Student: A tyrosine sits on a beta strand at this site, with a second tyrosine and a lysine nearby. The target is the single-stranded DNA-binding protein from Lawsonella: MTIPRIAGIFRLTRDPELRFTQSGKTVATLGLAASDSRKDESGNRQKLSTLFIEANLWGTPAEIVNNSCSKGDELYVAGTPYTEQWQDKNGNNRSTIKLHAYAVKPIQKPQDNNQQNNDVWGSQPSQDFGSIDQPPF

The starting design is a 68-residue minibinder: SLSYNDFYEIFLQIIDAAREQGSEEGKESARDSIYLMYDDMRRFLSRDEYERAVREFRRLMYRELFGQ

Backbone model:
């Protein structure tokens, strides 16, 4: 049995922090947030729940994200959650959930151009080209 | 917005991580991550692009991780 994976779209809660290990490898620390939301009857987004998670990302992807991303930017992230544990100064056991990221892609904001860019055919049955069709799976 | 090429780059990162790990668990983890990505691909790609991406990424994953 292995730890479940997560993947999806996150927003940076702060600028990336890049460090070098003693062996000279690069690692970035990313503060990430994601929210579930639902449109109400008026079309307004209603937030249901929010995830805050810190991720570590290694190597060239870490350098790319550090050089190209800042607070508020969106990223696609895939990784393995894990629990980090420590004792605080009072001897109490503390823990938090973190993410070992193994894939990250910055999401470019659309330029003001020609088309709607939230075109998700799986949730937009009326925007199919030609006849209404099934999902491919 | 994410394009076909953006998902291909994510896919390659997943494959590379599995190859560096070099284990059967790493290969299975990569496959699981790619299947999760398909849900997001449906949100961003046209139906035609999605169908092509799923076919190509499955073919490449099996070639690169499972014995080509």
């Amino acid at each position: 049995m292995t730890i479940p994976r997560i993947a999806g779209i996150f927003r940076l809660t702060r600028d990336p922090e890049l460090r070098f290990t003693q062996s000279g490898k690069t690692v970035a620390t990313l503060g990430l947030a994601a929210s579930d939301s639902r449109k109400d009857e008026s079309g307004n987004r209603q937030k249901l729940s929010t995830l805050f998670i810190e991720a570590n990302l290694w190597g060239t992807p870490a350098e790319i994200v550090n050089n190209s991303c800042s607070k508020g930017d969106e990223l696609y992230v895939a990784g393995t959650p894990y629990t980090e544990q420590w004792q605080d100064k009072n001897g109490n056991n503390r823990s938090t959930i973190k993410l070992h990221a193994y894939a990250v892609k910055p999401i470019q904001k659309p330029q003001d151009n020609n088309q709607q860019n939230n075109d998700v055919w799986g949730s937009q049955p009326s925007q199919d080209f030609g006849s209404i069709d099934q999902p491919p799976f | 917005s994410l394009s076909y090429n953006d998902f291909y780059e994510i896919f390659l990162q997943i494959i590379d991580a599995a190859r560096e790990q070099g284990s059967e668990e790493g290969k299975e983890s990569a496959r699981d991550s790619i299947y999760l990505m398909y849900d997001d691909m449906r949100r961003f790609l046209s139906r035609d692009e999605y169908e092509r991406a799923v076919r190509e990424f499955r073919r490449l994953m099996y070639r690169e991780l499972f014995g080509q």

Tutor: Every structure and change in binding here comes from computation, not measurement. Each mutant is compared with its parent, the best design up to that point.

Student: Would mutating the binder's isoleucine 10 to glutamate make it bind better or worse?

Tutor: Far worse, by prediction. Ile10, in the first helix, lies against the target's Tyr76 and Lys105, whereas the mutant cannot be placed reliably. Glutamate might seem a partner for lysine, but this spot probably needs a nonpolar group against the ring and the lysine's carbon chain. Ile10 stays.

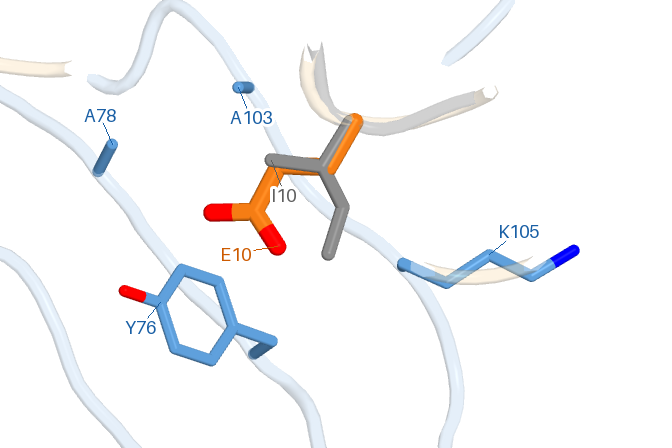
Isoleucine 10 to glutamate, overlaid on the parent's pose, with the old side chain gray, the new one orange, and target residues Tyr76, Ala78, Ala103 and Lys105 blue. These views use one predicted model apiece and draw its polar contacts as dashes; the text goes by what most predictions agree on, which may be fewer bonds.

Student: What is the impact of glutamate 9 to leucine on binding strength?

Tutor: Predicted strength decreases. Glu9, on the same helix, forms a salt bridge with the target's Lys105, which leucine only grazes. The binder shifts, and its Tyr8 gains contacts with the target's Ile132, Asp133 and Gln134, but these apparently cannot replace the charge pair. Glu9 is kept.

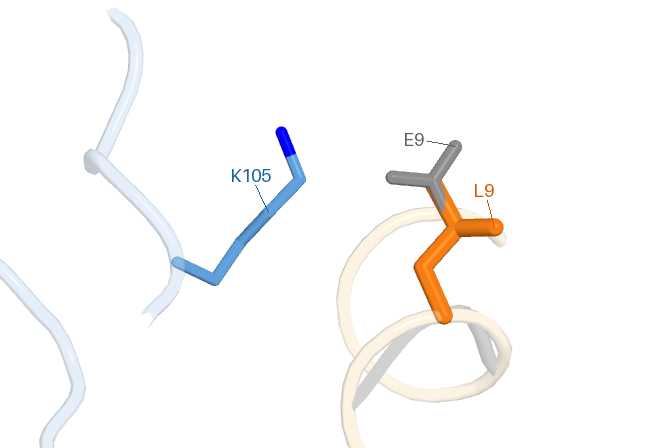
Glutamate 9 to leucine beside the target's Lys105, with the parent overlaid on the new pose.

Student: What happens to binding with leucine 2 to glutamine?

Tutor: It is expected to stay put. Leu2, in the opening loop, rests on the target's Tyr76 and Ile107, while glutamine finds no lasting partner. As the pose moves, the binder's Ser1 loses its backbone hydrogen bond to the target's Gln108, but its Phe7 gains packing on Tyr76. These and other exchanges may cancel out. The parent stands.

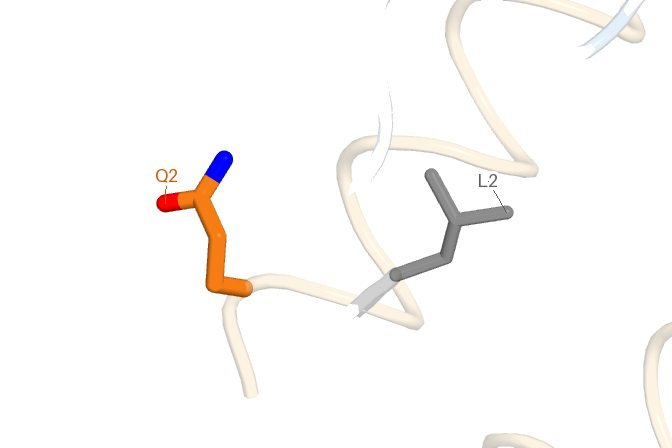
Leucine 2 to glutamine, with the parent overlaid on the new pose.

Student: Does aspartate 6 to leucine bind better or worse than the parent?

Tutor: Worse, as modelled. Asp6, in the first helix, both touches the target's Lys105 and forms a salt bridge with it. Losing that charge is a plausible cause, though the mutant has no dependable pose to inspect. Asp6 remains.

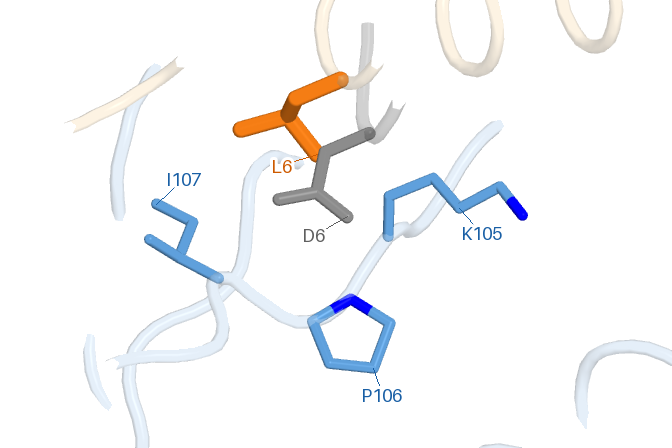
Aspartate 6 to leucine, with the target's Lys105, Pro106 and Ile107.

Student: How does arginine 47 to phenylalanine affect binding strength?

Tutor: Computed strength is essentially unaffected. Arg47, in the third helix, leans on the target's Trp121. Phenylalanine could stack on tryptophan in principle, but it holds no contact in the shifted pose. The mutation is not adopted.

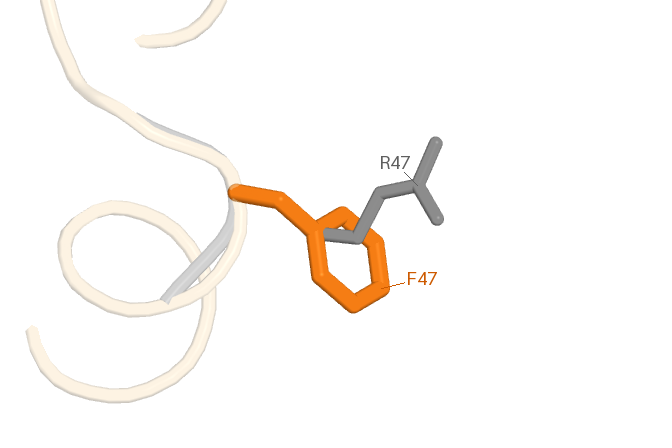
Arginine 47 to phenylalanine, with the parent overlaid on the new pose.

Student: And what happens with arginine 47 to glutamine?

Tutor: Predicted binding stays level. The pose moves again, and glutamine also lets go of the target's Trp121. Two very different replacements lose that contact without evident cost, suggesting it contributes little. The parent is unchanged.

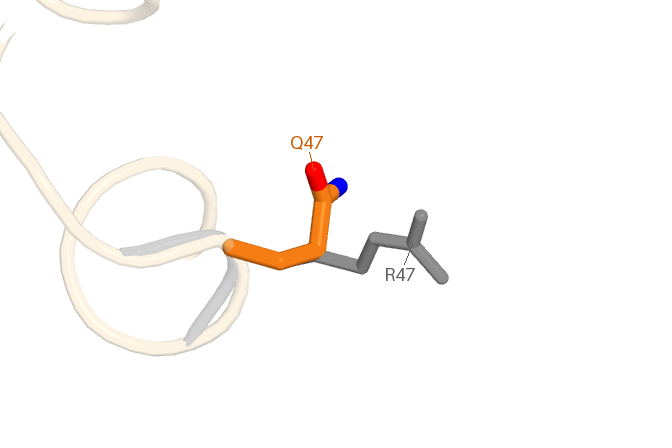
Arginine 47 to glutamine, with the parent overlaid on the new pose.

Student: Would alanine 17 to tyrosine bind better or worse?

Tutor: Better, according to the prediction. Both side chains reach from the first helix to the target's Tyr102, and the pose adjusts. A ring probably offers that tyrosine more packing surface than a methyl group does. This mutant becomes the parent.

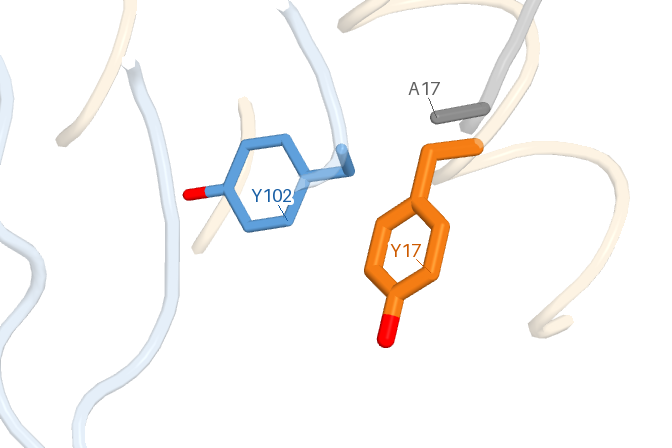
Alanine 17 to tyrosine, with the target's Tyr102.

Student: What does serine 46 to phenylalanine do to binding strength?

Tutor: Modelled strength falls. Neither residue, in the loop after the second helix, keeps hold of the target. The pose shifts and the binder's Met37 loses its packing on the target's Tyr76, so the effect may be indirect. Ser46 stays.

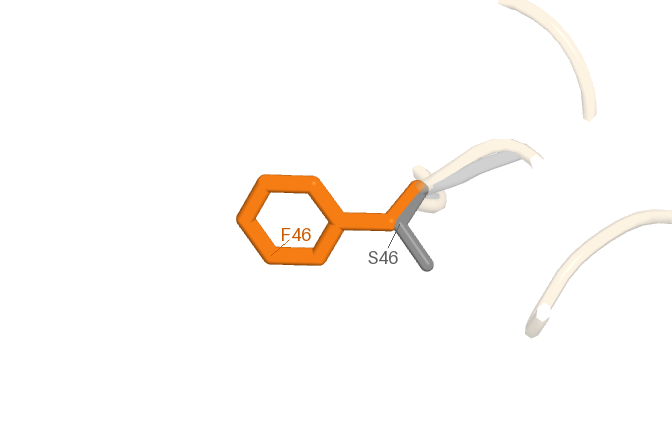
Serine 46 to phenylalanine, with the parent overlaid on the new pose.

Student: Suppose the mutation is leucine 36 to methionine. What happens?

Tutor: Binding is predicted to decrease. Leu36, in the second helix, covers the target's Arg5, Ile6 and Ala7. Methionine meets the same residues in an altered pose, so the contacts don't explain the drop. Leu36 is retained.

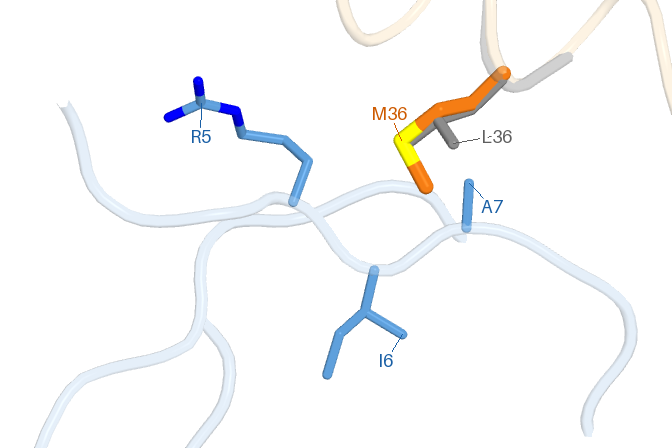
Leucine 36 to methionine near the target's Arg5, Ile6 and Ala7, with the parent overlaid on the new pose.

Student: Is leucine 36 to proline better or worse than the parent?

Tutor: Neither, as predicted binding is about the same. Proline keeps only the target's Ala7, while the binder's Ile14 moves from the target's Tyr102 to Ala78. That is surprising, since proline usually strains a helix, and nothing in the contacts shows why it fares better than methionine. Leucine stays in place.

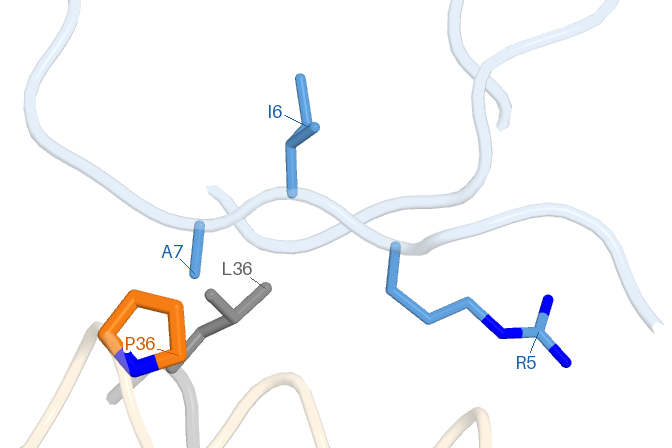
Leucine 36 to proline, with the target's Arg5, Ile6 and Ala7.

Student: What impact does aspartate 40 to histidine have?

Tutor: Predicted binding strength increases. Asp40, in the second helix, touches and hydrogen-bonds to the target's Tyr76. In the shifted pose, histidine lies against Tyr76 and Gly8 and hydrogen-bonds to the target's backbone at Ala7. Its ring seems to suit this strand by combining flat packing with a polar atom. The new parent carries Tyr17 and His40.

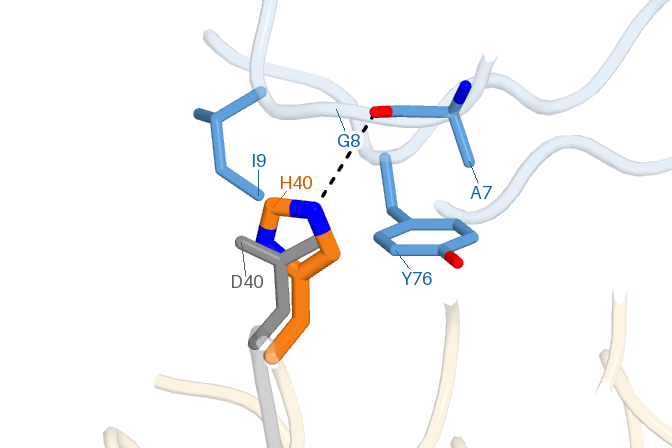
Aspartate 40 to histidine, with the target's Ala7, Gly8, Ile9 and Tyr76.

Student: What becomes of binding with serine 33 to methionine?

Tutor: It drops sharply in the prediction. Ser33, in the second helix, sits against the target's Tyr102 and hydrogen-bonds to it. Methionine additionally reaches the target's Arg5, Ala78 and Gly79, but loses the bond, and the binder's Ile14 comes off Tyr102. The longer chain likely disturbs a close fit, despite touching more of the target. Ser33 is kept.

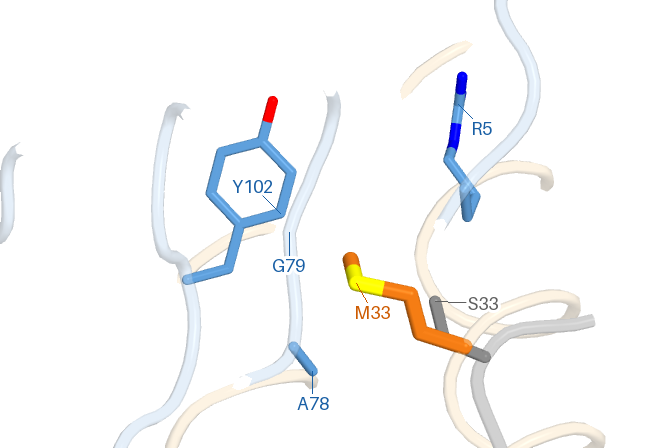
Serine 33 to methionine, with the target's Arg5, Ala78, Gly79 and Tyr102.

Student: Would phenylalanine 44 to methionine bind better or worse?

Tutor: About the same, as computed. Either residue, at the end of the second helix, rests on the target's Ile9, so nonpolar contact seems sufficient without a ring. The parent keeps Phe44.

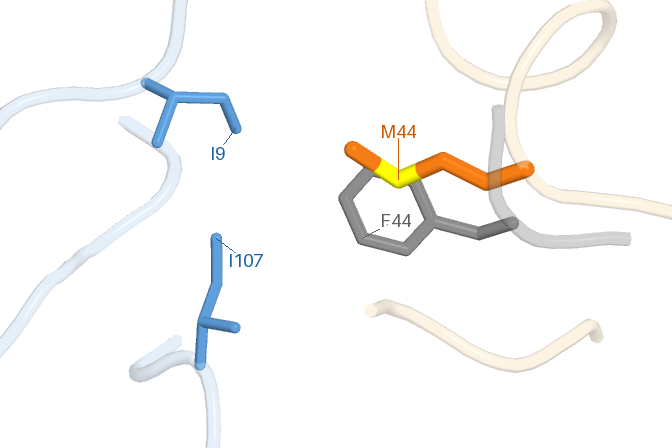
Phenylalanine 44 to methionine, with the target's Ile9 and Ile107.

Student: How does methionine 37 to phenylalanine change binding strength?

Tutor: Expected strength decreases greatly. Met37, in the second helix, only brushes the target's Tyr76 in this parent. Phenylalanine presses against it, but the pose shifts, and the binder's His40 trades its hydrogen bond to the target's Ala7 backbone for one to Tyr76. The rigid ring may be crowding histidine out of a better arrangement. Met37 remains.

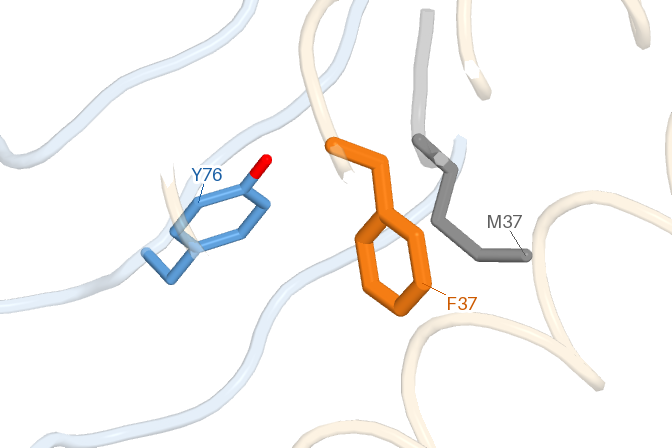
Methionine 37 to phenylalanine, with the target's Tyr76.

Student: What happens with alanine 18 to glycine?

Tutor: Modelled binding increases. Neither residue has a lasting target contact, but the pose changes and neighbouring Tyr17 gains a hydrogen bond to the target's Arg5. Removing the methyl group may let the first helix settle differently. Gly18 joins the parent.

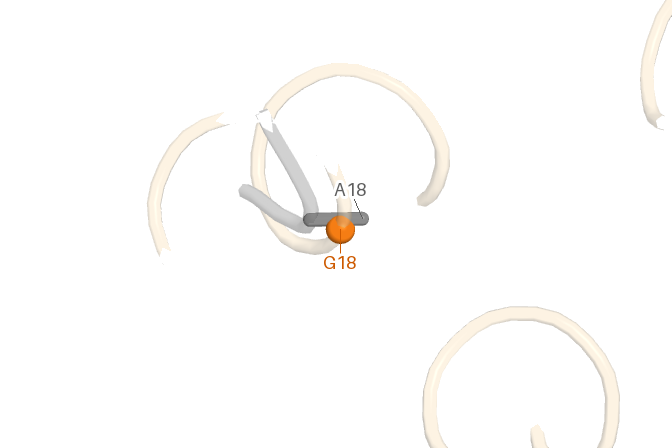
Alanine 18 to glycine, with the parent overlaid on the new pose.

Student: Does isoleucine 15 to valine bind better or worse?

Tutor: Neither, in the prediction. Both residues, in the first helix, lack a steady partner on the target, so trimming a carbon presumably matters little. Ile15 stays.

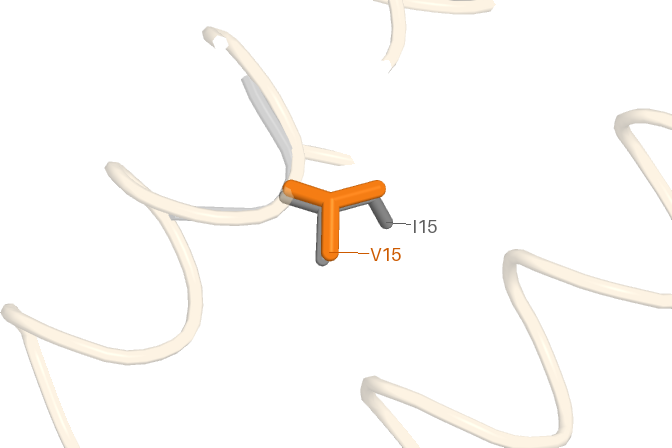
Isoleucine 15 to valine in close-up.

Student: Which design is best overall?

Tutor: The one combining alanine 17 to tyrosine, alanine 18 to glycine and aspartate 40 to histidine. It is predicted to bind far better than the start, with a confidently modelled interface: SLSYNDFYEIFLQIIDYGREQGSEEGKESARDSIYLMYDHMRRFLSRDEYERAVREFRRLMYRELFGQ

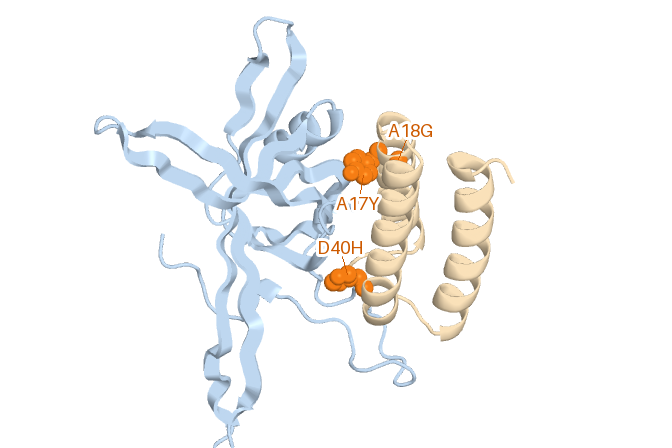
The whole final complex, with the target pale blue, the binder pale orange, and the side chains that differ from the start as orange spheres.

Student: So what does this target want from a binder?

Tutor: On the binder's first helix, the predictions favor acidic residues at 6 and 9 around the target's Lys105, and a nonpolar residue at 10 against that lysine and Tyr76. They also favor tyrosine at 17 on the target's Tyr102. With glycine at 18, Tyr17 hydrogen-bonds to the target's Arg5 and Thr80.

On the second helix, they favor a small hydrogen-bonding residue at 33, flexible methionine at 37, and histidine at 40 reaching the target's Ala7 backbone. Position 44 accepts either nonpolar residue tried, positions 2, 15 and 47 tolerate their replacements, and position 36 gives no simple rule.

They argue against charge at 10, removing either acid, methionine at 36, phenylalanine at 46, and especially added bulk at 33 or 37, where new packing comes at the cost of an existing hydrogen bond.